# A nanobody against a Bacteroidota DUF7079 protein

The binder covers a mostly helical surface of a DUF7079 domain-containing protein from Bacteroidota, where aromatic and aliphatic side chains mingle with charged ones beside an acidic loop. All structures and outcomes here are computed, and none has been tested experimentally.

Target: MIPSVNIKERTPIWIALSDFYLDTELQDSDFRYIAKTILESPYTFDEIKSINKYEVFPVLQSNLMQPAGEWAGFNEKILIKAITDHLAARNRINTMMISISYARYGWMQEDYWERLEKMYTQMKKDQK

Starting nanobody: QVQLVESGGGLVQAGGSLRLSCAASGSISSFGAVGWYRQAPGKQRELVAVINSSGSIAYADSVEGRSTISSDNAKNTVYLQLSSLKPEDTAVYYCNAATKRGRRPRDYSEYWGQGTQVTVSS

The two are predicted to dock like this:
Amino acid sequence: MIPSVNIKERTPIWIALSDFYLDTELQDSDFRYIAKTILESPYTFDEIKSINKYEVFPVLQSNLMQPAGEWAGFNEKILIKAITDHLAARNRINTMMISISYARYGWMQEDYWERLEKMYTQMKKDQK
Amino acid sequence: QVQLVESGGGLVQAGGSLRLSCAASGSISSFGAVGWYRQAPGKQRELVAVINSSGSIAYADSVEGRSTISSDNAKNTVYLQLSSLKPEDTAVYYCNAATKRGRRPRDYSEYWGQGTQVTVSS
Repeated sequence: MIPSVNIKERTPIWIALSDFYLDTELQDSDFRYIAKTILESPYTFDEIKSINKYEVFPVLQSNLMQPAGEWAGFNEKILIKAITDHLAARNRINTMMISISYARYGWMQEDYWERLEKMYTQMKKDQK
Repeated sequence: QVQLVESGGGLVQAGGSLRLSCAASGSISSFGAVGWYRQAPGKQRELVAVINSSGSIAYADSVEGRSTISSDNAKNTVYLQLSSLKPEDTAVYYCNAATKRGRRPRDYSEYWGQGTQVTVSS
């Protein structure tokens, strides 16, 4: 269980990461926006990966498993509620199931993580 | 087409060990995930172990502590070492591999082997 999550700080990250679960292919401008959101946050890149794995992935991954899934953009309030409800229900068993599911399916996002990390690293250097 | 060929099954006494092999026709480093599943008579196929391209490994609760998944990229082979075998481990064991088809996370292909029988006698 995550005993304390700052919703205000987390919300921009949840919204940005939700783009990984859209049915459209992300472009460089999308990665630039996500990277900027991360840089403006109090989180490290490793923490962002953890937030995706444990907070966003369990809520949204099922959309990637549909043979012909189609996504409109997520309603912000619905997304936040889905994530917070999932976190409130967190226990040892469903945390274990997240790790299994992530090992099985998380690799599908590797290209996006590689592109995001490259963009993030470059933009961080430009901040000096 | 990707082909997966399992081997190493057989009859073994309870408490024994087996190493299953999954040989791929292509480079296993190109797969996003490679895993082992099993299906006992009258039951649904269930995950046993998975190793992915980021190096993450996961095991089903039923075999955790009694199994090890590993890969040998030079031989294009993924292994499942089973130990402390029990009669309930009796099943056909299948290799599964998945790879990306495109740039979107949903663009992937999955491949299955024909299976190898493991029979554990008491």

Numbering is sequential along each chain, not by an antibody scheme. Mutations are always in the binder, and each variant is compared with the incumbent, the best design so far.

## 1. Asn52Thr and Arg106Lys

Asn52 in CDR2 hydrogen-bonds to the target's Ala103 backbone. Arg106 in CDR3 forms a salt bridge with target Asp23, touches Leu64 and bonds to the Asn63 and Gln66 backbones. Predicted affinity falls, and the binder cannot be placed reliably. Shorter side chains may miss these partners, but either mutation could be responsible.

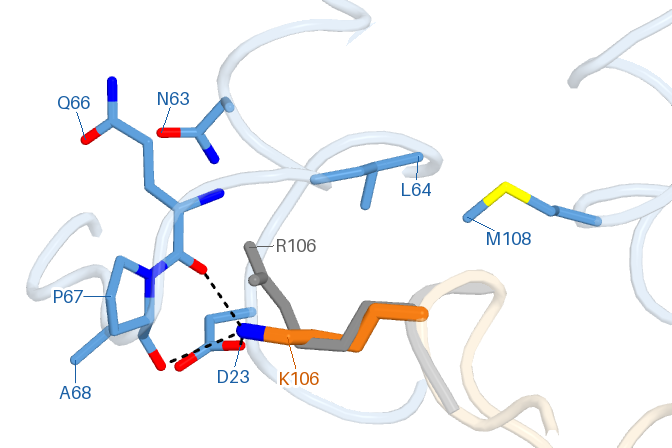
Arg106Lys near target Asp23, Asn63, Leu64 and Gln66, with the old side chain gray, the new one orange and target residues blue. The close-ups each come from a single predicted structure, whose polar contacts are dashed; some don't hold up in repeat predictions, and the text doesn't count them.

## 2. Asn52His and Tyr108Gly

Asn52 again has its bond to target Ala103, while Tyr108 in CDR3 rests against target Trp107 and Met108. The pair is computed to be strongly unfavorable, leaving the binding mode uncertain. Glycine deletes an aromatic contact and histidine may fit poorly, though their effects cannot be separated.

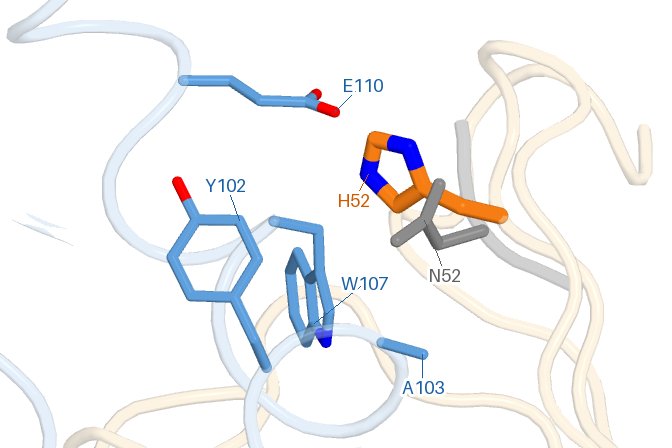
Asn52His, overlaid on the earlier design's pose, near target Ala103 and Trp107.

## 3. Ser54Lys and Lys100Ile

The backbone of Ser54 in CDR2 hydrogen-bonds to target Glu110, and Lys100 in CDR3 bonds to the target's Met108 backbone. Predicted affinity drops, and no dependable pose emerges. Isoleucine has no side-chain donor, which may matter, but Lys54 could also contribute.

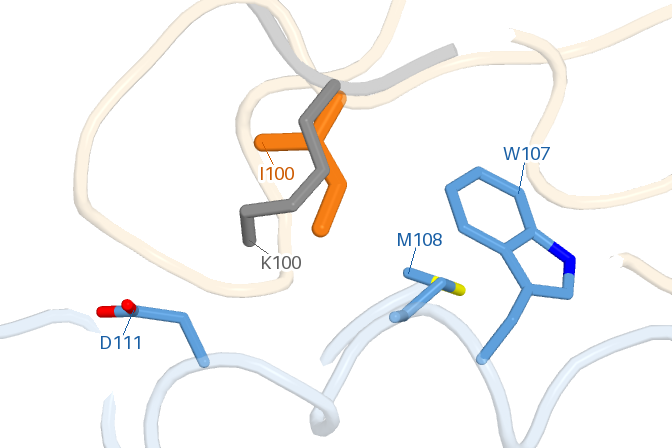
Lys100Ile beside target Trp107, Met108 and Asp111.

## 4. Ala58Pro

Ala58 in CDR2 contacts target Ile100. This mutation is computed to be unfavorable, and the binder's placement becomes doubtful. Proline restricts the backbone and removes its amide hydrogen, possibly distorting the strand.

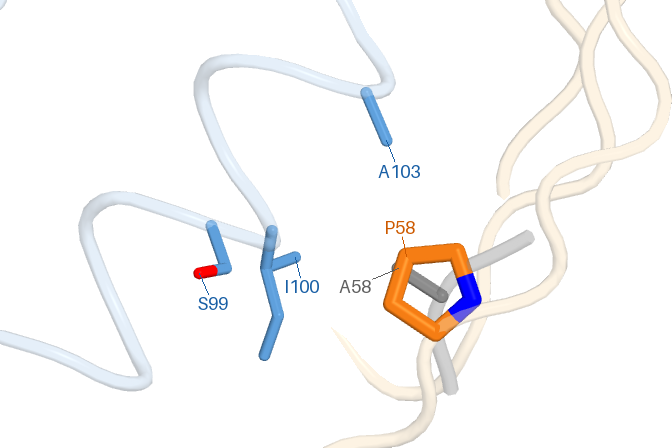
Ala58Pro near target Ser99, Ile100 and Ala103.

## 5. Arg104Gly

The binder's Arg104, in CDR3, hydrogen-bonds to the target's Asp23 backbone and lies against Glu25. Predicted affinity falls, without a trustworthy pose. Glycine probably sacrifices a positive charge suited to the acidic loop and may loosen CDR3.

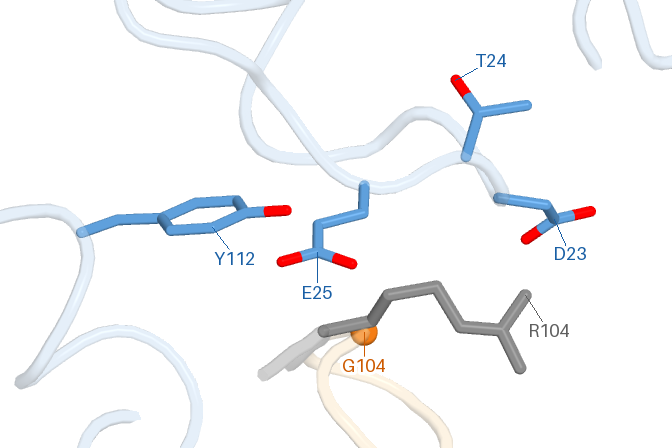
Arg104Gly beside target Asp23, Thr24 and Glu25.

## 6. Thr99Ser

Thr99 in CDR3 only grazes target Trp107. Predicted affinity rises, and this variant becomes the incumbent. Serine is equally peripheral, but binder Arg104 now contacts target Thr24. Losing a methyl group may let the loop settle differently; the local contacts do not explain the gain.

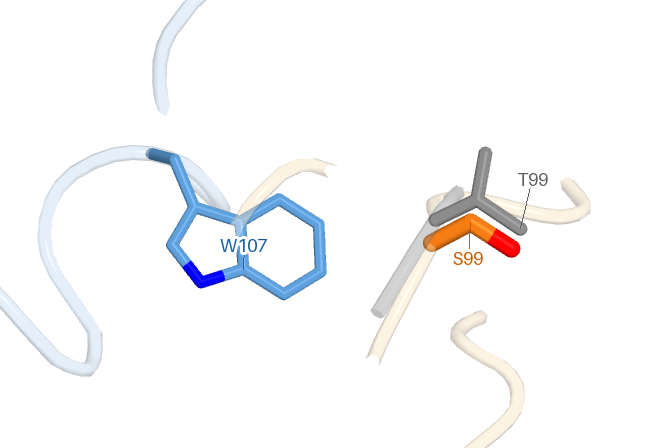
Thr99Ser near target Trp107.

## 7. Ala33Lys

Ala33 in CDR1 sits against target Trp107. Lysine here is computed to be highly unfavorable, and no reliable complex is obtained. A long, positive side chain probably fits badly between that indole and the target's positively charged Arg104.

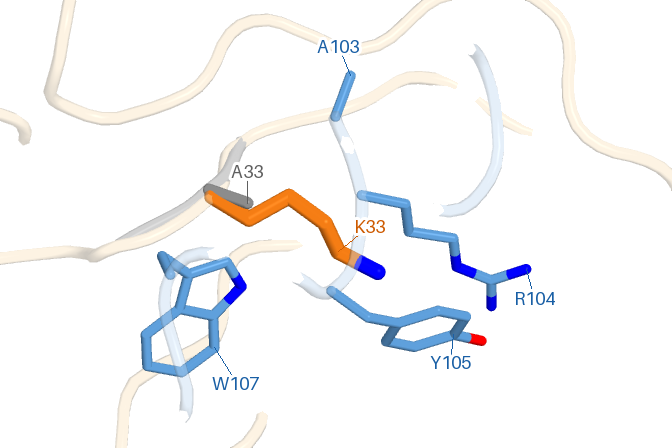
Ala33Lys, overlaid on the earlier design's pose, near target Arg104 and Trp107.

## 8. Ala33Val and Ala98Leu

Ala33 and CDR3's Ala98 both touch target Trp107. Together the mutations are computed to be favorable, and both join Ser99 in the incumbent. Val33 contacts target Arg104 and Trp107, while Leu98 reaches those residues and Tyr105. Elsewhere, binder Asn96 gains a hydrogen bond to target Arg104 and binder Leu47 meets Ile100, though some other contacts lapse. Larger nonpolar groups plausibly fill space the alanines left empty, but neither can be credited alone.

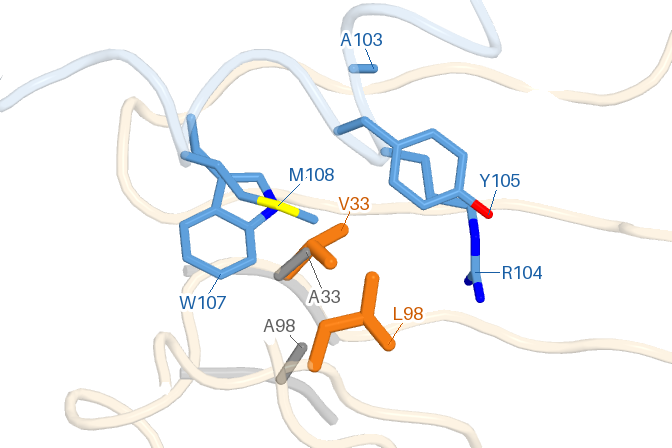
Ala33Val and Ala98Leu beside target Arg104, Tyr105 and Trp107.

## 9. Val50Phe and Glu110Leu

Val50 in CDR2 touches target Ala103, and the binder's Glu110, in CDR3, forms a salt bridge with target Arg104. Predicted affinity declines. Phe50 spreads across target Ile100, Ala103 and Arg104, but Leu110 finds no stable partner, and binder Leu47, Ala58 and Asp61 lose their contacts with Ile100 or Met96. Crowding, the missing salt bridge or both may be responsible.

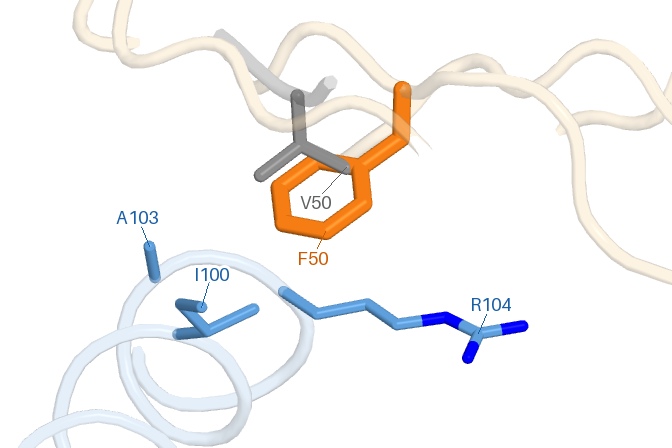
Val50Phe beside target Ile100, Ala103 and Arg104.

## 10. Gly32Ser

Gly32 in CDR1 makes only glancing contact with target Trp107. Predicted affinity falls steeply. Serine presses against the indole, and CDR3's contacts rearrange: some appear, but Lys100 loses its bond to target Met108 and Pro105 leaves target Gln109. Even a small side chain may shift the binder's seating.

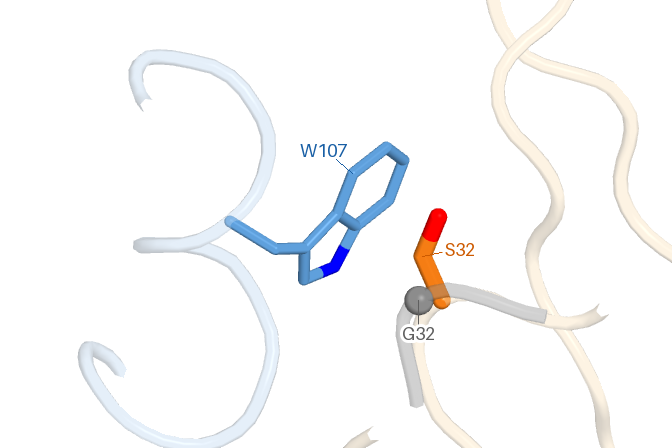
Gly32Ser next to target Trp107.

## 11. Gly32Leu

The same glycine, at the edge of target Trp107, becomes leucine. The result is computed to be very unfavorable, with no well-defined pose. Since polar and nonpolar replacements both fare badly, the position probably needs glycine's smallness or backbone freedom.

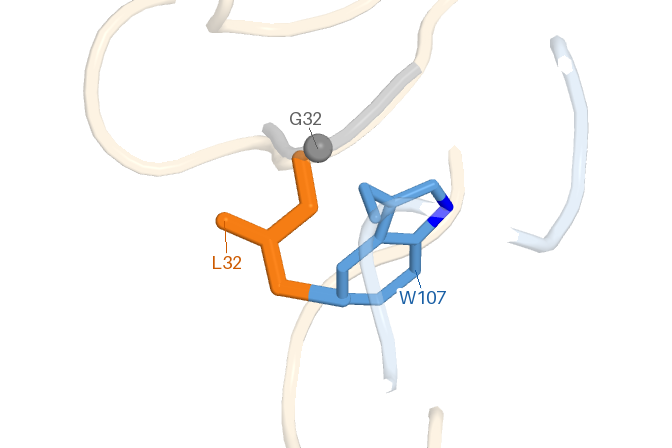
Gly32Leu next to target Trp107.

## 12. Val50Tyr

Val50, in contact with target Ala103, now changes alone. Predicted affinity drops sharply. Tyrosine touches target Ile100 and Arg104 and hydrogen-bonds to the latter, but no longer contacts Ala103. As may be true of phenylalanine, the ring seems too bulky here, and a new hydrogen bond does not compensate.

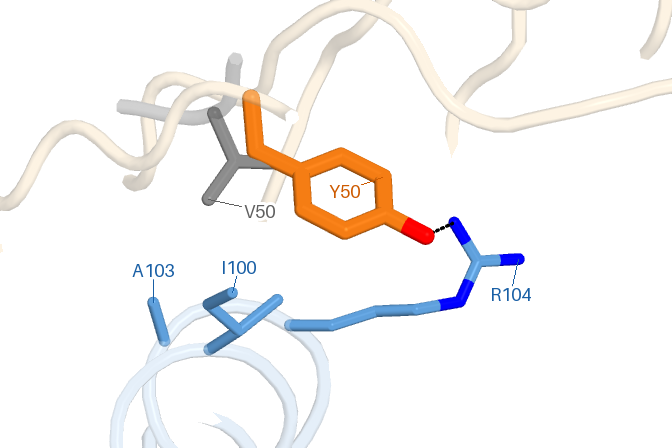
Val50Tyr beside target Ile100, Ala103 and Arg104.

## 13. Pro105Ala

Pro105 in CDR3 nestles against target Met108, Gln109 and Tyr112. Alanine is computed to be strongly unfavorable. It retains only the Tyr112 contact, and binder Asp61 parts from target Met96. Proline likely supplies both a close-fitting ring and a rigid turn.

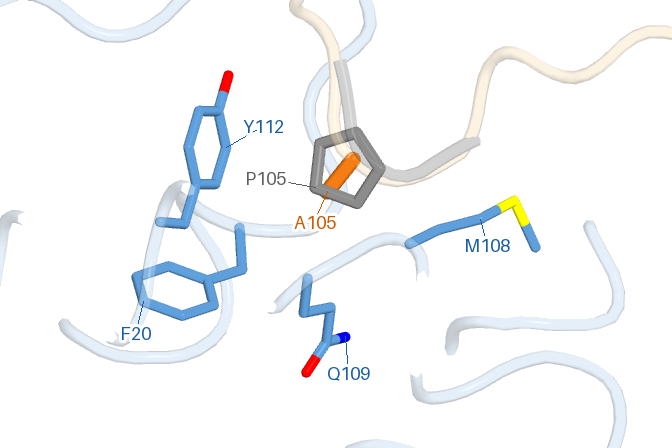
Pro105Ala among target Met108, Gln109 and Tyr112.

## 14. Arg103Lys and Pro105Arg

Arg103 in CDR3 forms salt bridges with target Glu25 and Asp111, though it lies near the like-charged Arg115. Pro105 touches target Met108, Gln109 and Tyr112. Predicted affinity falls a long way. Lys103 holds no lasting contact. Arg105 bonds to the target's Phe20 and Leu22 backbones and touches Phe20 and Tyr112, while binder Lys100 and Arg104 lose their backbone bonds to the target. Given the alanine result, losing proline could suffice, although the broken salt bridges may add to the cost.

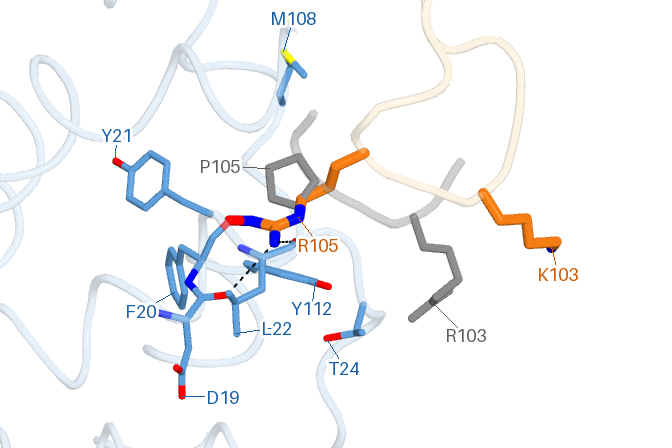
Arg103Lys and Pro105Arg near target Phe20, Leu22 and Tyr112.

## 15. Arg106Phe

In the incumbent, Arg106 forms a salt bridge with target Asp23. Predicted affinity rises, and phenylalanine is carried forward. Its ring lies among target Tyr21, Phe57, Gln61, Tyr105, Met108 and Gln109. Binder Leu98 and Lys100 also gain packing against Met108, and Ser54 hydrogen-bonds to target Glu110. Burial in this aromatic-rich pocket probably outweighs the lost ion pair, especially as binder Arg104 pairs with Asp23 in this model.

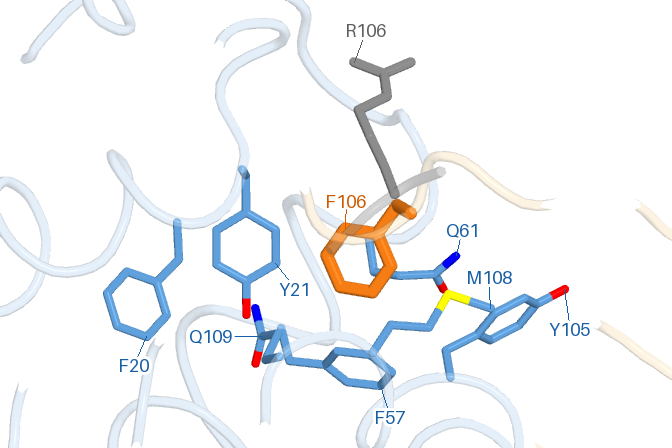
Arg106Phe among target Tyr21, Phe57, Gln61, Tyr105, Met108 and Gln109.

## The resulting design

The best design carries Ala33Val, Ala98Leu, Thr99Ser and Arg106Phe. Its interface is modelled with confidence, and its predicted affinity is far above that of the starting nanobody.

Final nanobody: QVQLVESGGGLVQAGGSLRLSCAASGSISSFGVVGWYRQAPGKQRELVAVINSSGSIAYADSVEGRSTISSDNAKNTVYLQLSSLKPEDTAVYYCNALSKRGRRPFDYSEYWGQGTQVTVSS

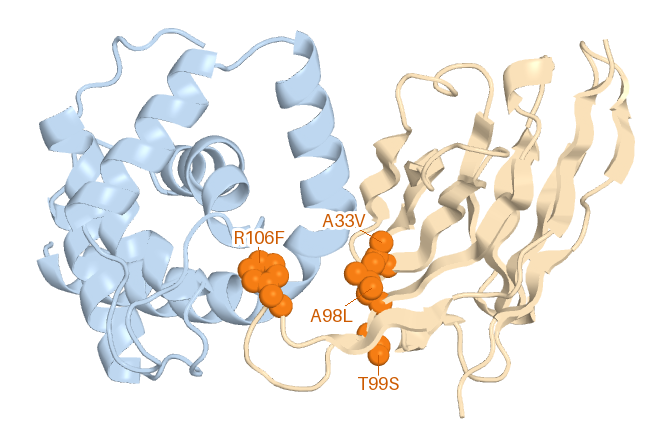
The whole final complex, with the target pale blue, the binder pale orange and side chains that differ from the start as orange spheres.

## What this target wants

The predictions favor nonpolar packing around the target's Tyr105, Trp107 and Met108. In the binder, that means an aromatic ring at 106, proline at 105 and moderately sized aliphatic groups at 33 and 98, which were favorable as a pair. Serine is preferred to threonine at 99.

Polar contacts surround this core. Binder Arg104 and Arg103 face the acidic Asp23 and Glu25, while binder Tyr37, Asn96 and Glu110 engage the target's Arg104. Binder Asn52 and Lys100 bond to the target backbone, and Tyr108 adds aromatic packing. Apart from binder Arg104, these residues were changed only in combination or not at all, so their individual importance is less certain.

The predictions argue against replacing binder Gly32 or Pro105, and against lysine at 33, aromatic bulk at 50, proline at 58 or glycine at 104. New contacts appear to help only where they fit without disturbing those already in place.